# Recognizing a Helix-and-Loop Surface on a Legionella N-Acyltransferase

A protein surface that mixes hydrocarbon with charged groups and exposed backbone sets a binder two tasks. It must cover the nonpolar side chains, and it must replace the hydrogen bonds that polar groups lose when water is displaced. A site on an N-acyltransferase (NAT) from Legionella posed this problem for a 77-residue minibinder.

Target sequence: MKCTLREFNLNDAELLFSWRNDPVIYLKSSRKEPVTLDEHTKWFNEMLHSDESHIFIMECDGKPIGQIRYNRNEDDSLKLSIFLIPEFQHKGIGSELLLDSFTLLKQHDKPIKIVAEVLVENTPSHLFFQKHSFTLDTTFSNKSIIRYVKII

Starting binder: MEKPFGKYSKKEFREFVKELKEELGAKFEDEVMSAYVLIAMGIVPLESRPSKEELKNLSAKEAKELVKEYLEWQAKQ

Backbone model:
Amino acid sequence: MKCTLREFNLNDAELLFSWRNDPVIYLKSSRKEPVTLDEHTKWFNEMLHSDESHIFIMECDGKPIGQIRYNRNEDDSLKLSIFLIPEFQHKGIGSELLLDSFTLLKQHDKPIKIVAEVLVENTPSHLFFQKHSFTLDTTFSNKSIIRYVKII
Amino acid sequence: MEKPFGKYSKKEFREFVKELKEELGAKFEDEVMSAYVLIAMGIVPLESRPSKEELKNLSAKEAKELVKEYLEWQAKQ
Repeated sequence: MKCTLREFNLNDAELLFSWRNDPVIYLKSSRKEPVTLDEHTKWFNEMLHSDESHIFIMECDGKPIGQIRYNRNEDDSLKLSIFLIPEFQHKGIGSELLLDSFTLLKQHDKPIKIVAEVLVENTPSHLFFQKHSFTLDTTFSNKSIIRYVKII
Repeated sequence: MEKPFGKYSKKEFREFVKELKEELGAKFEDEVMSAYVLIAMGIVPLESRPSKEELKNLSAKEAKELVKEYLEWQAKQ
């Protein structure tokens, strides 16, 4: 099984809509609601114009199996979101492709601050980020969310 | 055979929009991007609507024609 990253393209609009509206996925995010088609269309058009966001589609044997997103914050850090569909979890695929995404982001050895915000109850995600040497941001305070930071 | 339009990178897509904007006028940049997505998702009732499979293989020339058809439809609303 060969797993790779690619940047999203115009053909991914329906796929990303279906993933965003899958309860298995959105119930693990801070916004635990589906989105309307109009909201998704506006967001997708924003992503096509943005140099501040990156969406990478994870594929195994040509099948889309998840995504890695980076959204630039005002302080120039990149906020990371990652998911895999359940069938592909716990196989090291997310770890491998996370590292591949770092290679795609790096330019001219400039350090990049990566931020991951994880719901307190999402224990697998906490273990995942700790495994990849993310450290806790003790200056961030939120009852429902833990923030992790890594410099790459 | 040229790369299918649906496989364009963000940079290639923005170059396409810039070219189309010069061809059709300055006011349509945001609407061009919305047009393709809405057509691809089957929301706009175009007479020449391509199938989902045809959309995957759409050329840039064909995409321009769909955008023009969408803009004509929109102007009538």

All structures and outcomes described here were computed, and none was tested by experiment.

In the starting complex, the binder's second helix laid M33, V37 and M41 against target helices bearing F17, F44 and L48. From the binder's first helix, K10 and R14 reached toward the target loop containing S50 and D51. The binder's F5, F13 and Y36 gathered around target L10.

Each step below tested one substitution against the baseline, meaning the best design up to that point. All substitutions were made in the binder.

## Step 1: F13W

The F13W variant's engagement with the target was predicted to weaken. In the first helix, F13 had packed against target L10 and L48, whereas the tryptophan variant could not be placed with confidence. The larger indole may have been too bulky for the space between the two leucines. The starting design remained the baseline.

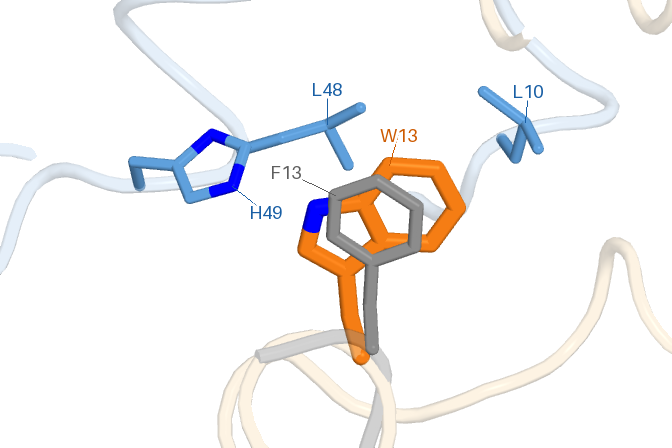
F13W is shown with the old side chain in gray, the new one in orange, and target L10, L48 and H49 in blue. Dashes in these pictures mark polar contacts in a single prediction; the discussion ignores those that don't recur across predictions.

## Step 2: L38E

After L38E, the binder was expected to bind about as before. Leucine and glutamate alike only grazed target T41 from the second helix. Elsewhere, binder I43 gained packing against T41, while binder M33 lost its contact with target N45. The position was probably exposed enough to keep a carboxylate hydrated. The substitution was not retained.

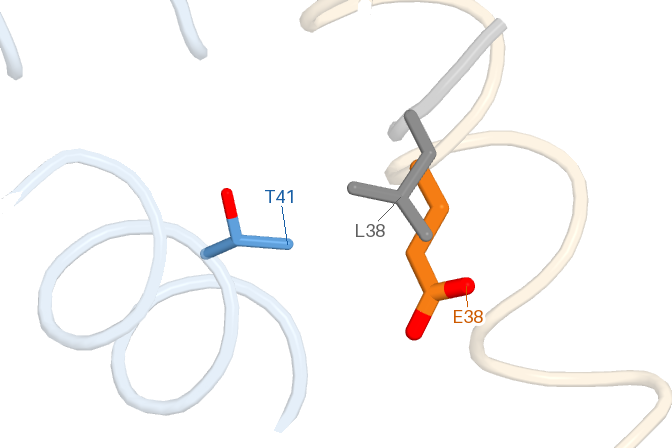
L38E is shown beside target T41.

## Step 3: F5V

Incorporating F5V raised the predicted affinity. F5, in the loop before the first helix, had rested on target L10, which the smaller valine scarcely reached. The contacts did not explain the gain, although they suggested that an aromatic ring was dispensable here. F5V entered the baseline.

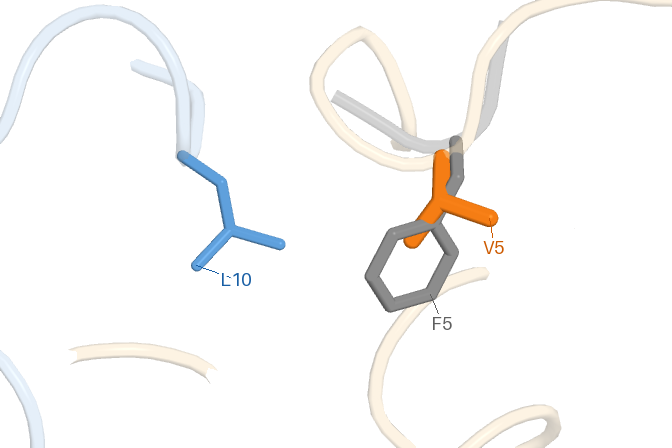
F5V is shown beside target L10.

## Step 4: V37R

The model estimated that V37R greatly diminished binding. From the second helix, V37 had fitted against target T41 and F44, and no reliable complex emerged with arginine. A long, charged side chain was probably hard to accommodate on a patch suited to a compact hydrocarbon. Valine was kept.

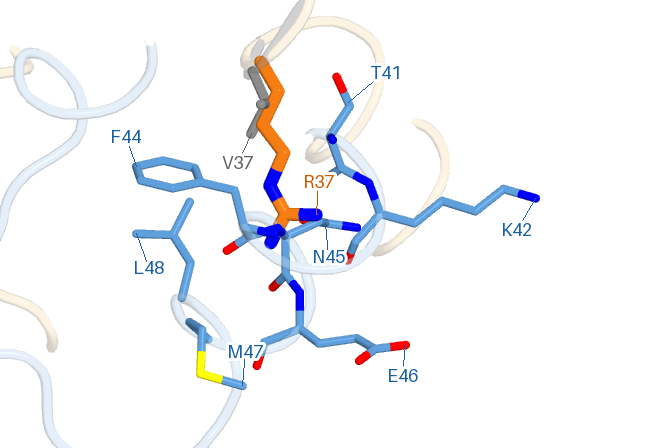
V37R is overlaid on the baseline pose near target T41, F44, N45 and L48.

## Step 5: K10I

Against the baseline, the K10I variant was predicted to bind far more weakly. K10, in the first helix, had packed against target F8 and L48 and hydrogen-bonded to the backbone of target M47, S50 and S53. Isoleucine left the binding geometry uncertain. It offered hydrocarbon but lacked lysine's reach and terminal ammonium group, a plausible reason for the loss. Lysine stayed.

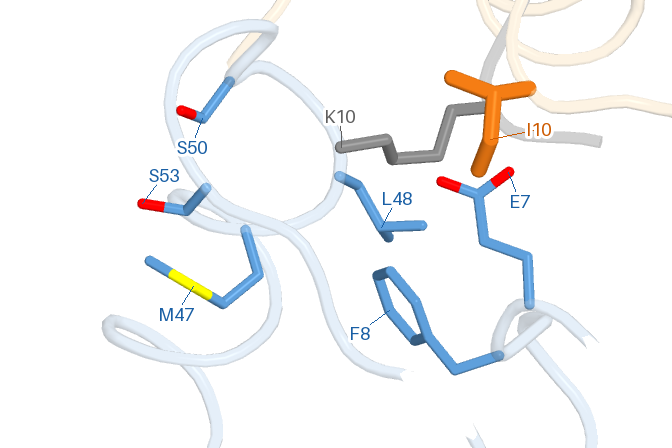
K10I is overlaid on the baseline pose near target F8, M47, L48, S50 and S53.

## Step 6: R14N

R14N gave a binder computed to be much looser than the baseline. One helical turn beyond binder K10, R14 had lain against target H49, hydrogen-bonded to its backbone and formed a salt bridge with target D51. The variant had no dependable pose. Asparagine, though polar, was short and neutral, and presumably could not replace the ion pair. Arginine was retained.

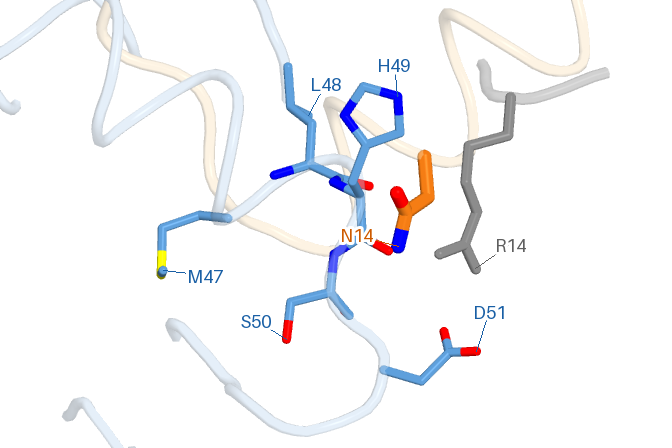
R14N is overlaid on the baseline pose near target H49, S50 and D51.

## Step 7: M33I

The M33I variant's modelled engagement with the target fell sharply. M33 had extended from the second helix across target N45, L48 and H49, but isoleucine held no steady contact, and the binder shifted. In the new pose, binder E31 made a backbone hydrogen bond to target N45 and packed against H49, which also hydrogen-bonded to binder S34. Meanwhile, binder Y36 left target L10, and binder V37 left target T41 and F44.

A shorter, β-branched side chain apparently could not follow methionine's flexible path, and the new contacts did not seem to repay the lost packing. The baseline was unchanged.

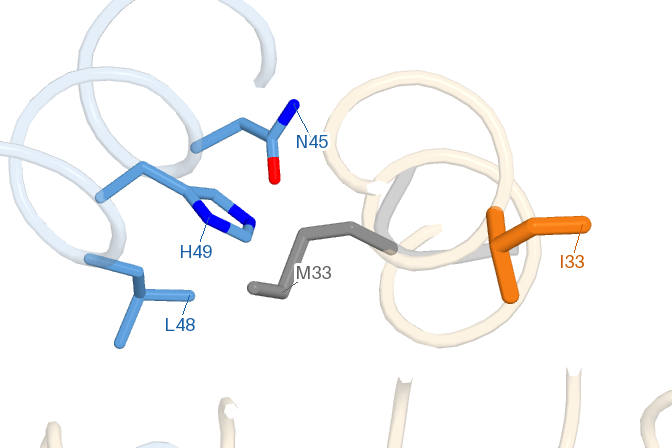
M33I is shown with target N45, L48 and H49.

## Step 8: V37A

After V37A, the binder was expected to bind far more loosely. Where valine had covered target T41 and F44, alanine offered only a methyl group, and no convincing arrangement was found. Together with V37R, this suggested that the position needed enough hydrocarbon to fill the space without excess length or charge. Valine again stayed.

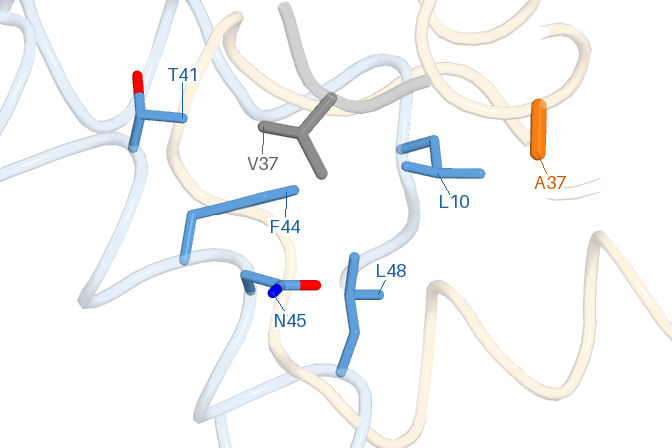
V37A is overlaid on the baseline pose near target L10, T41 and F44.

## Step 9: K10F

Incorporating K10F greatly reduced the predicted affinity. Lysine had combined packing against target F8 and L48 with hydrogen bonds to the target backbone, while the phenylalanine variant had no well-defined placement. Like isoleucine, the ring could not donate those bonds, which probably mattered more than its added nonpolar surface. It was set aside.

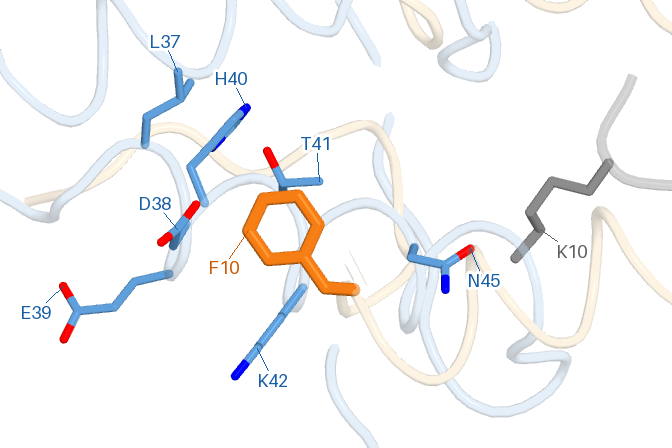
K10F is overlaid on the baseline pose, with target L37, H40, T41 and N45 among the residues drawn.

## Step 10: M41F

By the model's estimate, M41F severely weakened binding. At the end of the second helix, M41 had nestled among target A13, E14, F17, L37 and H40. With phenylalanine, the complex could not be modelled confidently. Both side chains were hydrophobic, so shape was the likelier cause: a flexible thioether could adapt to an irregular hollow more readily than a rigid ring. Methionine was kept.

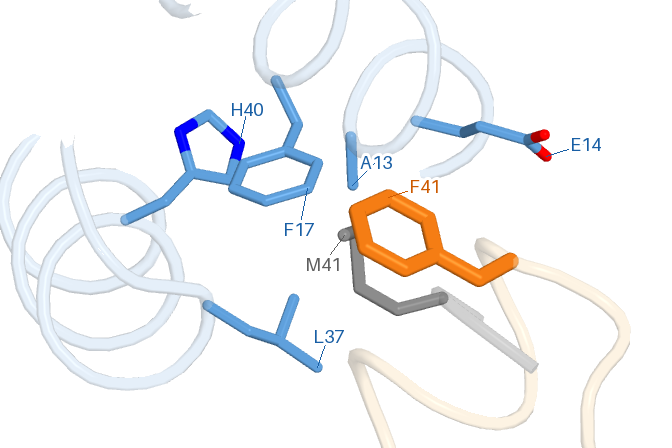
M41F is shown with target A13, E14, F17, L37 and H40.

## Step 11: R14L

Compared with the baseline, the R14L variant was predicted to bind much more weakly. Arginine had engaged target H49 and D51, and leucine yielded no trustworthy pose. Since neither a neutral amide nor a hydrocarbon had served here, arginine's length and positive charge appeared to be what counted. The baseline stood.

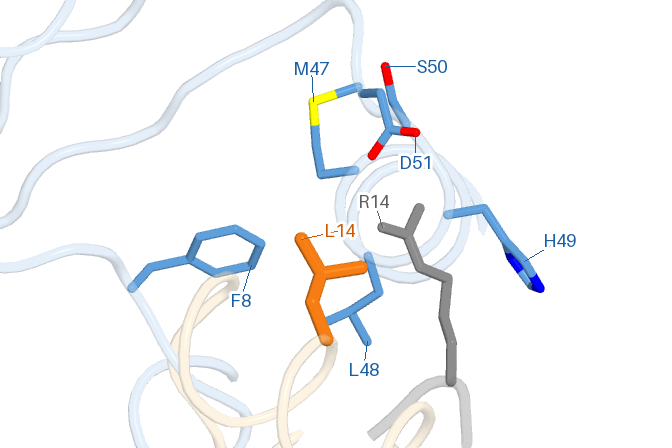
R14L is overlaid on the baseline pose near target L48, H49, S50 and D51.

## Step 12: F13L

F13L gave a binder computed to be tighter than the baseline. Leucine packed against target L10 and L48, just as phenylalanine had. With the partners unchanged, the gain may have come from an easier fit between them, a reading consistent with the poorer result for the larger tryptophan. F13L joined F5V in the baseline.

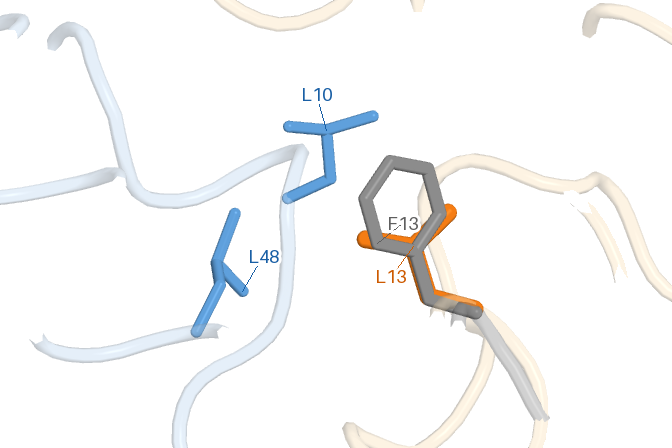
F13L is shown with target L10 and L48.

## Step 13: K7E

The K7E variant's engagement with the target was predicted to decline. In the binder's opening loop, both lysine and glutamate only brushed target N9 and N11, so direct contacts offered no explanation. The charge reversal might have been unfavorable near a site carrying acidic residues such as target E7 and E14. Lysine was retained.

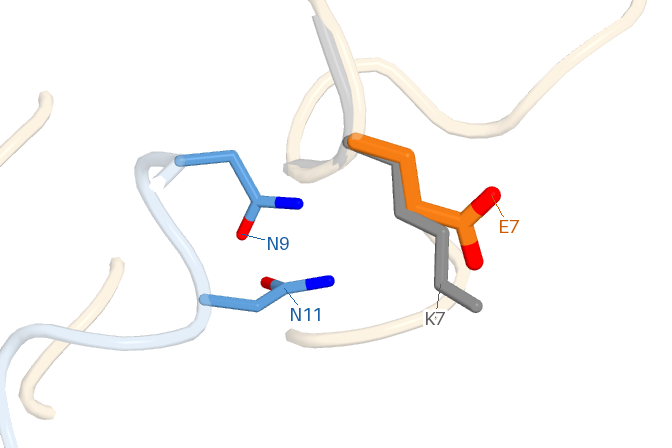
K7E is shown with target N9 and N11.

## Step 14: K10W

After K10W, the binder was expected to hold the target far more loosely. In this baseline, K10 lay against target F8 and L48 and hydrogen-bonded to the backbone of S50 and S53. The tryptophan variant could not be positioned reliably. Its indole NH was a donor, but one fixed in a bulky, neutral ring was probably a poor replacement for an ammonium group on a flexible chain. Lysine stayed.

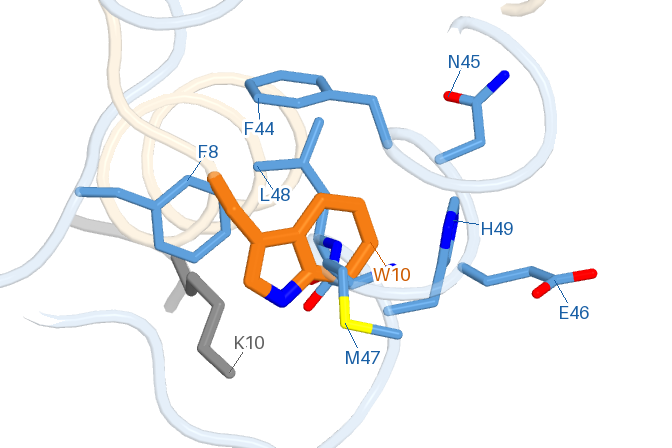
K10W is overlaid on the baseline pose near target F8, F44, M47 and L48.

## Step 15: K10F

Incorporating K10F, now alongside F13L, again lowered the predicted affinity steeply. Lysine's packing and backbone hydrogen bonds gave way to an uncertain pose. The smaller neighbor at binder position 13 evidently did not make a ring acceptable here, and the substitution was dropped.

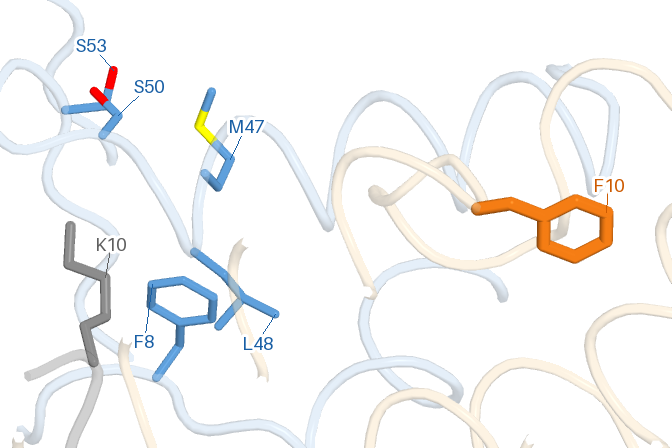
K10F is overlaid on the baseline pose near target F8, L48, S50 and S53.

## Step 16: R14L

The model estimated that R14L, repeated on the baseline containing F13L, greatly diminished binding. Here arginine had hydrogen-bonded to the backbone of target L48, H49 and S50, besides packing against H49 and pairing with D51. Leucine again produced no credible complex, presumably because its side chain could supply none of the polar interactions. Arginine was kept.

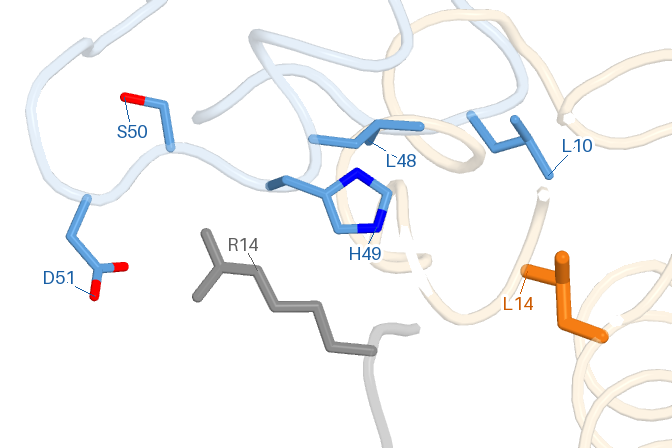
R14L is overlaid on the baseline pose with target L10, L48, H49, S50 and D51.

## Step 17: Y36L

Against the baseline, the Y36L variant was predicted to bind more tightly. From the second helix, leucine preserved tyrosine's packing against target L10. Binder R14 lost its hydrogen bonds to the backbone of target H49 and S50 but kept the one to L48 and the salt bridge with D51. These changes did not account for the gain, though a compact aliphatic side chain may have sat more comfortably beside L10. Y36L was carried forward with F5V and F13L.

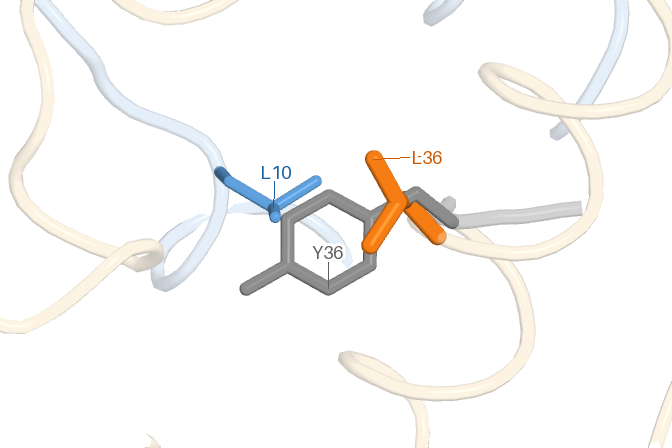
Y36L is shown beside target L10.

## Step 18: A40S

A40S left the computed binding on a par with the baseline. In the second helix, serine retained alanine's packing against target L10 and added a hydrogen bond to its backbone. Binder D30 also gained a hydrogen bond to target N45, and binder V37 gained contact with L10. The new bonds may only have offset the cost of removing water from the polar groups. Alanine stayed.

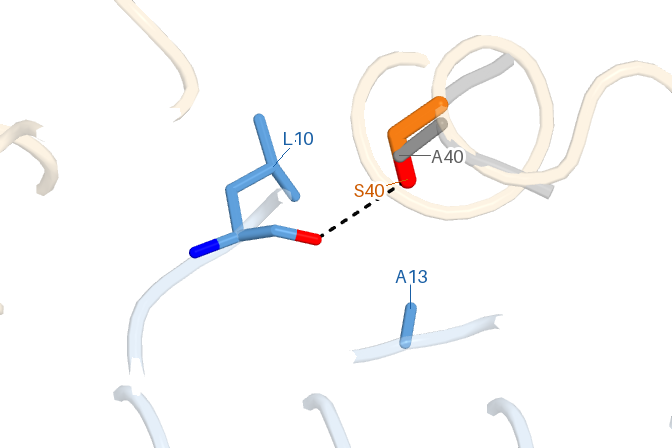
A40S is shown with target L10 and A13.

## Step 19: L38F

The L38F variant's modelled engagement with the target weakened. In this baseline, L38 packed against target L37 and T41, and phenylalanine kept only T41. Binder M33 also lost contact with target N45, as did binder L36 with target L10. Because glutamate had been tolerated in the starting design, the ring's bulk seemed a likelier cause than a strict need for leucine. The substitution was not retained.

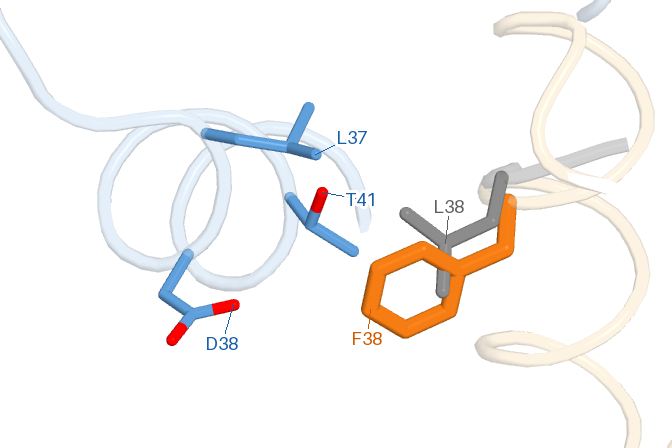
L38F is shown with target L37, D38 and T41.

## The final design

The best design of the series was that of step 17, carrying F5V, F13L and Y36L. Its predicted binding ranked far above that of the start, and its interface was modelled with confidence.

Final binder: MEKPVGKYSKKELREFVKELKEELGAKFEDEVMSALVLIAMGIVPLESRPSKEELKNLSAKEAKELVKEYLEWQAKQ

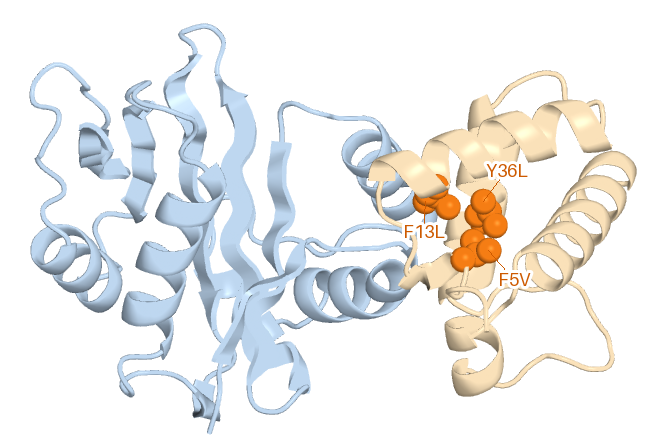
The whole final complex is shown with the target in pale blue, the binder in pale orange, and the side chains changed by F5V, F13L and Y36L as orange spheres.

## What the target asked of a binder

In the binder's first helix, the predictions favored long, positively charged side chains able to pack and donate hydrogen bonds together. Lysine at position 10 lay against target F8 and L48 while reaching the backbone of S50 and S53, and arginine at position 14 lay against target H49 while pairing with D51.

In the second helix, they favored closely fitted nonpolar side chains: valine at position 37 against target T41 and F44, and flexible methionines at positions 33 and 41, against the patches around target L48 and F17, respectively. Around target L10, modest aliphatic residues were preferred to aromatic ones, with valine at binder position 5 and leucine at 13 and 36. Hydrogen bonds from the binder's G6 backbone to target L10 and N11 and from binder S34 to target N45, together with a salt bridge from binder K52 to target E14, also featured in the final interface, though those binder positions were never varied.

The predictions argued against neutral replacements at binder positions 10 and 14, β-branching at 33, a very small or a long, charged residue at 37, bulky rings at 13, 38 and 41, and glutamate at 7. Across the series, they favored side chains matched in shape and charge to their surroundings over those that merely added hydrophobic bulk or another hydrogen bond.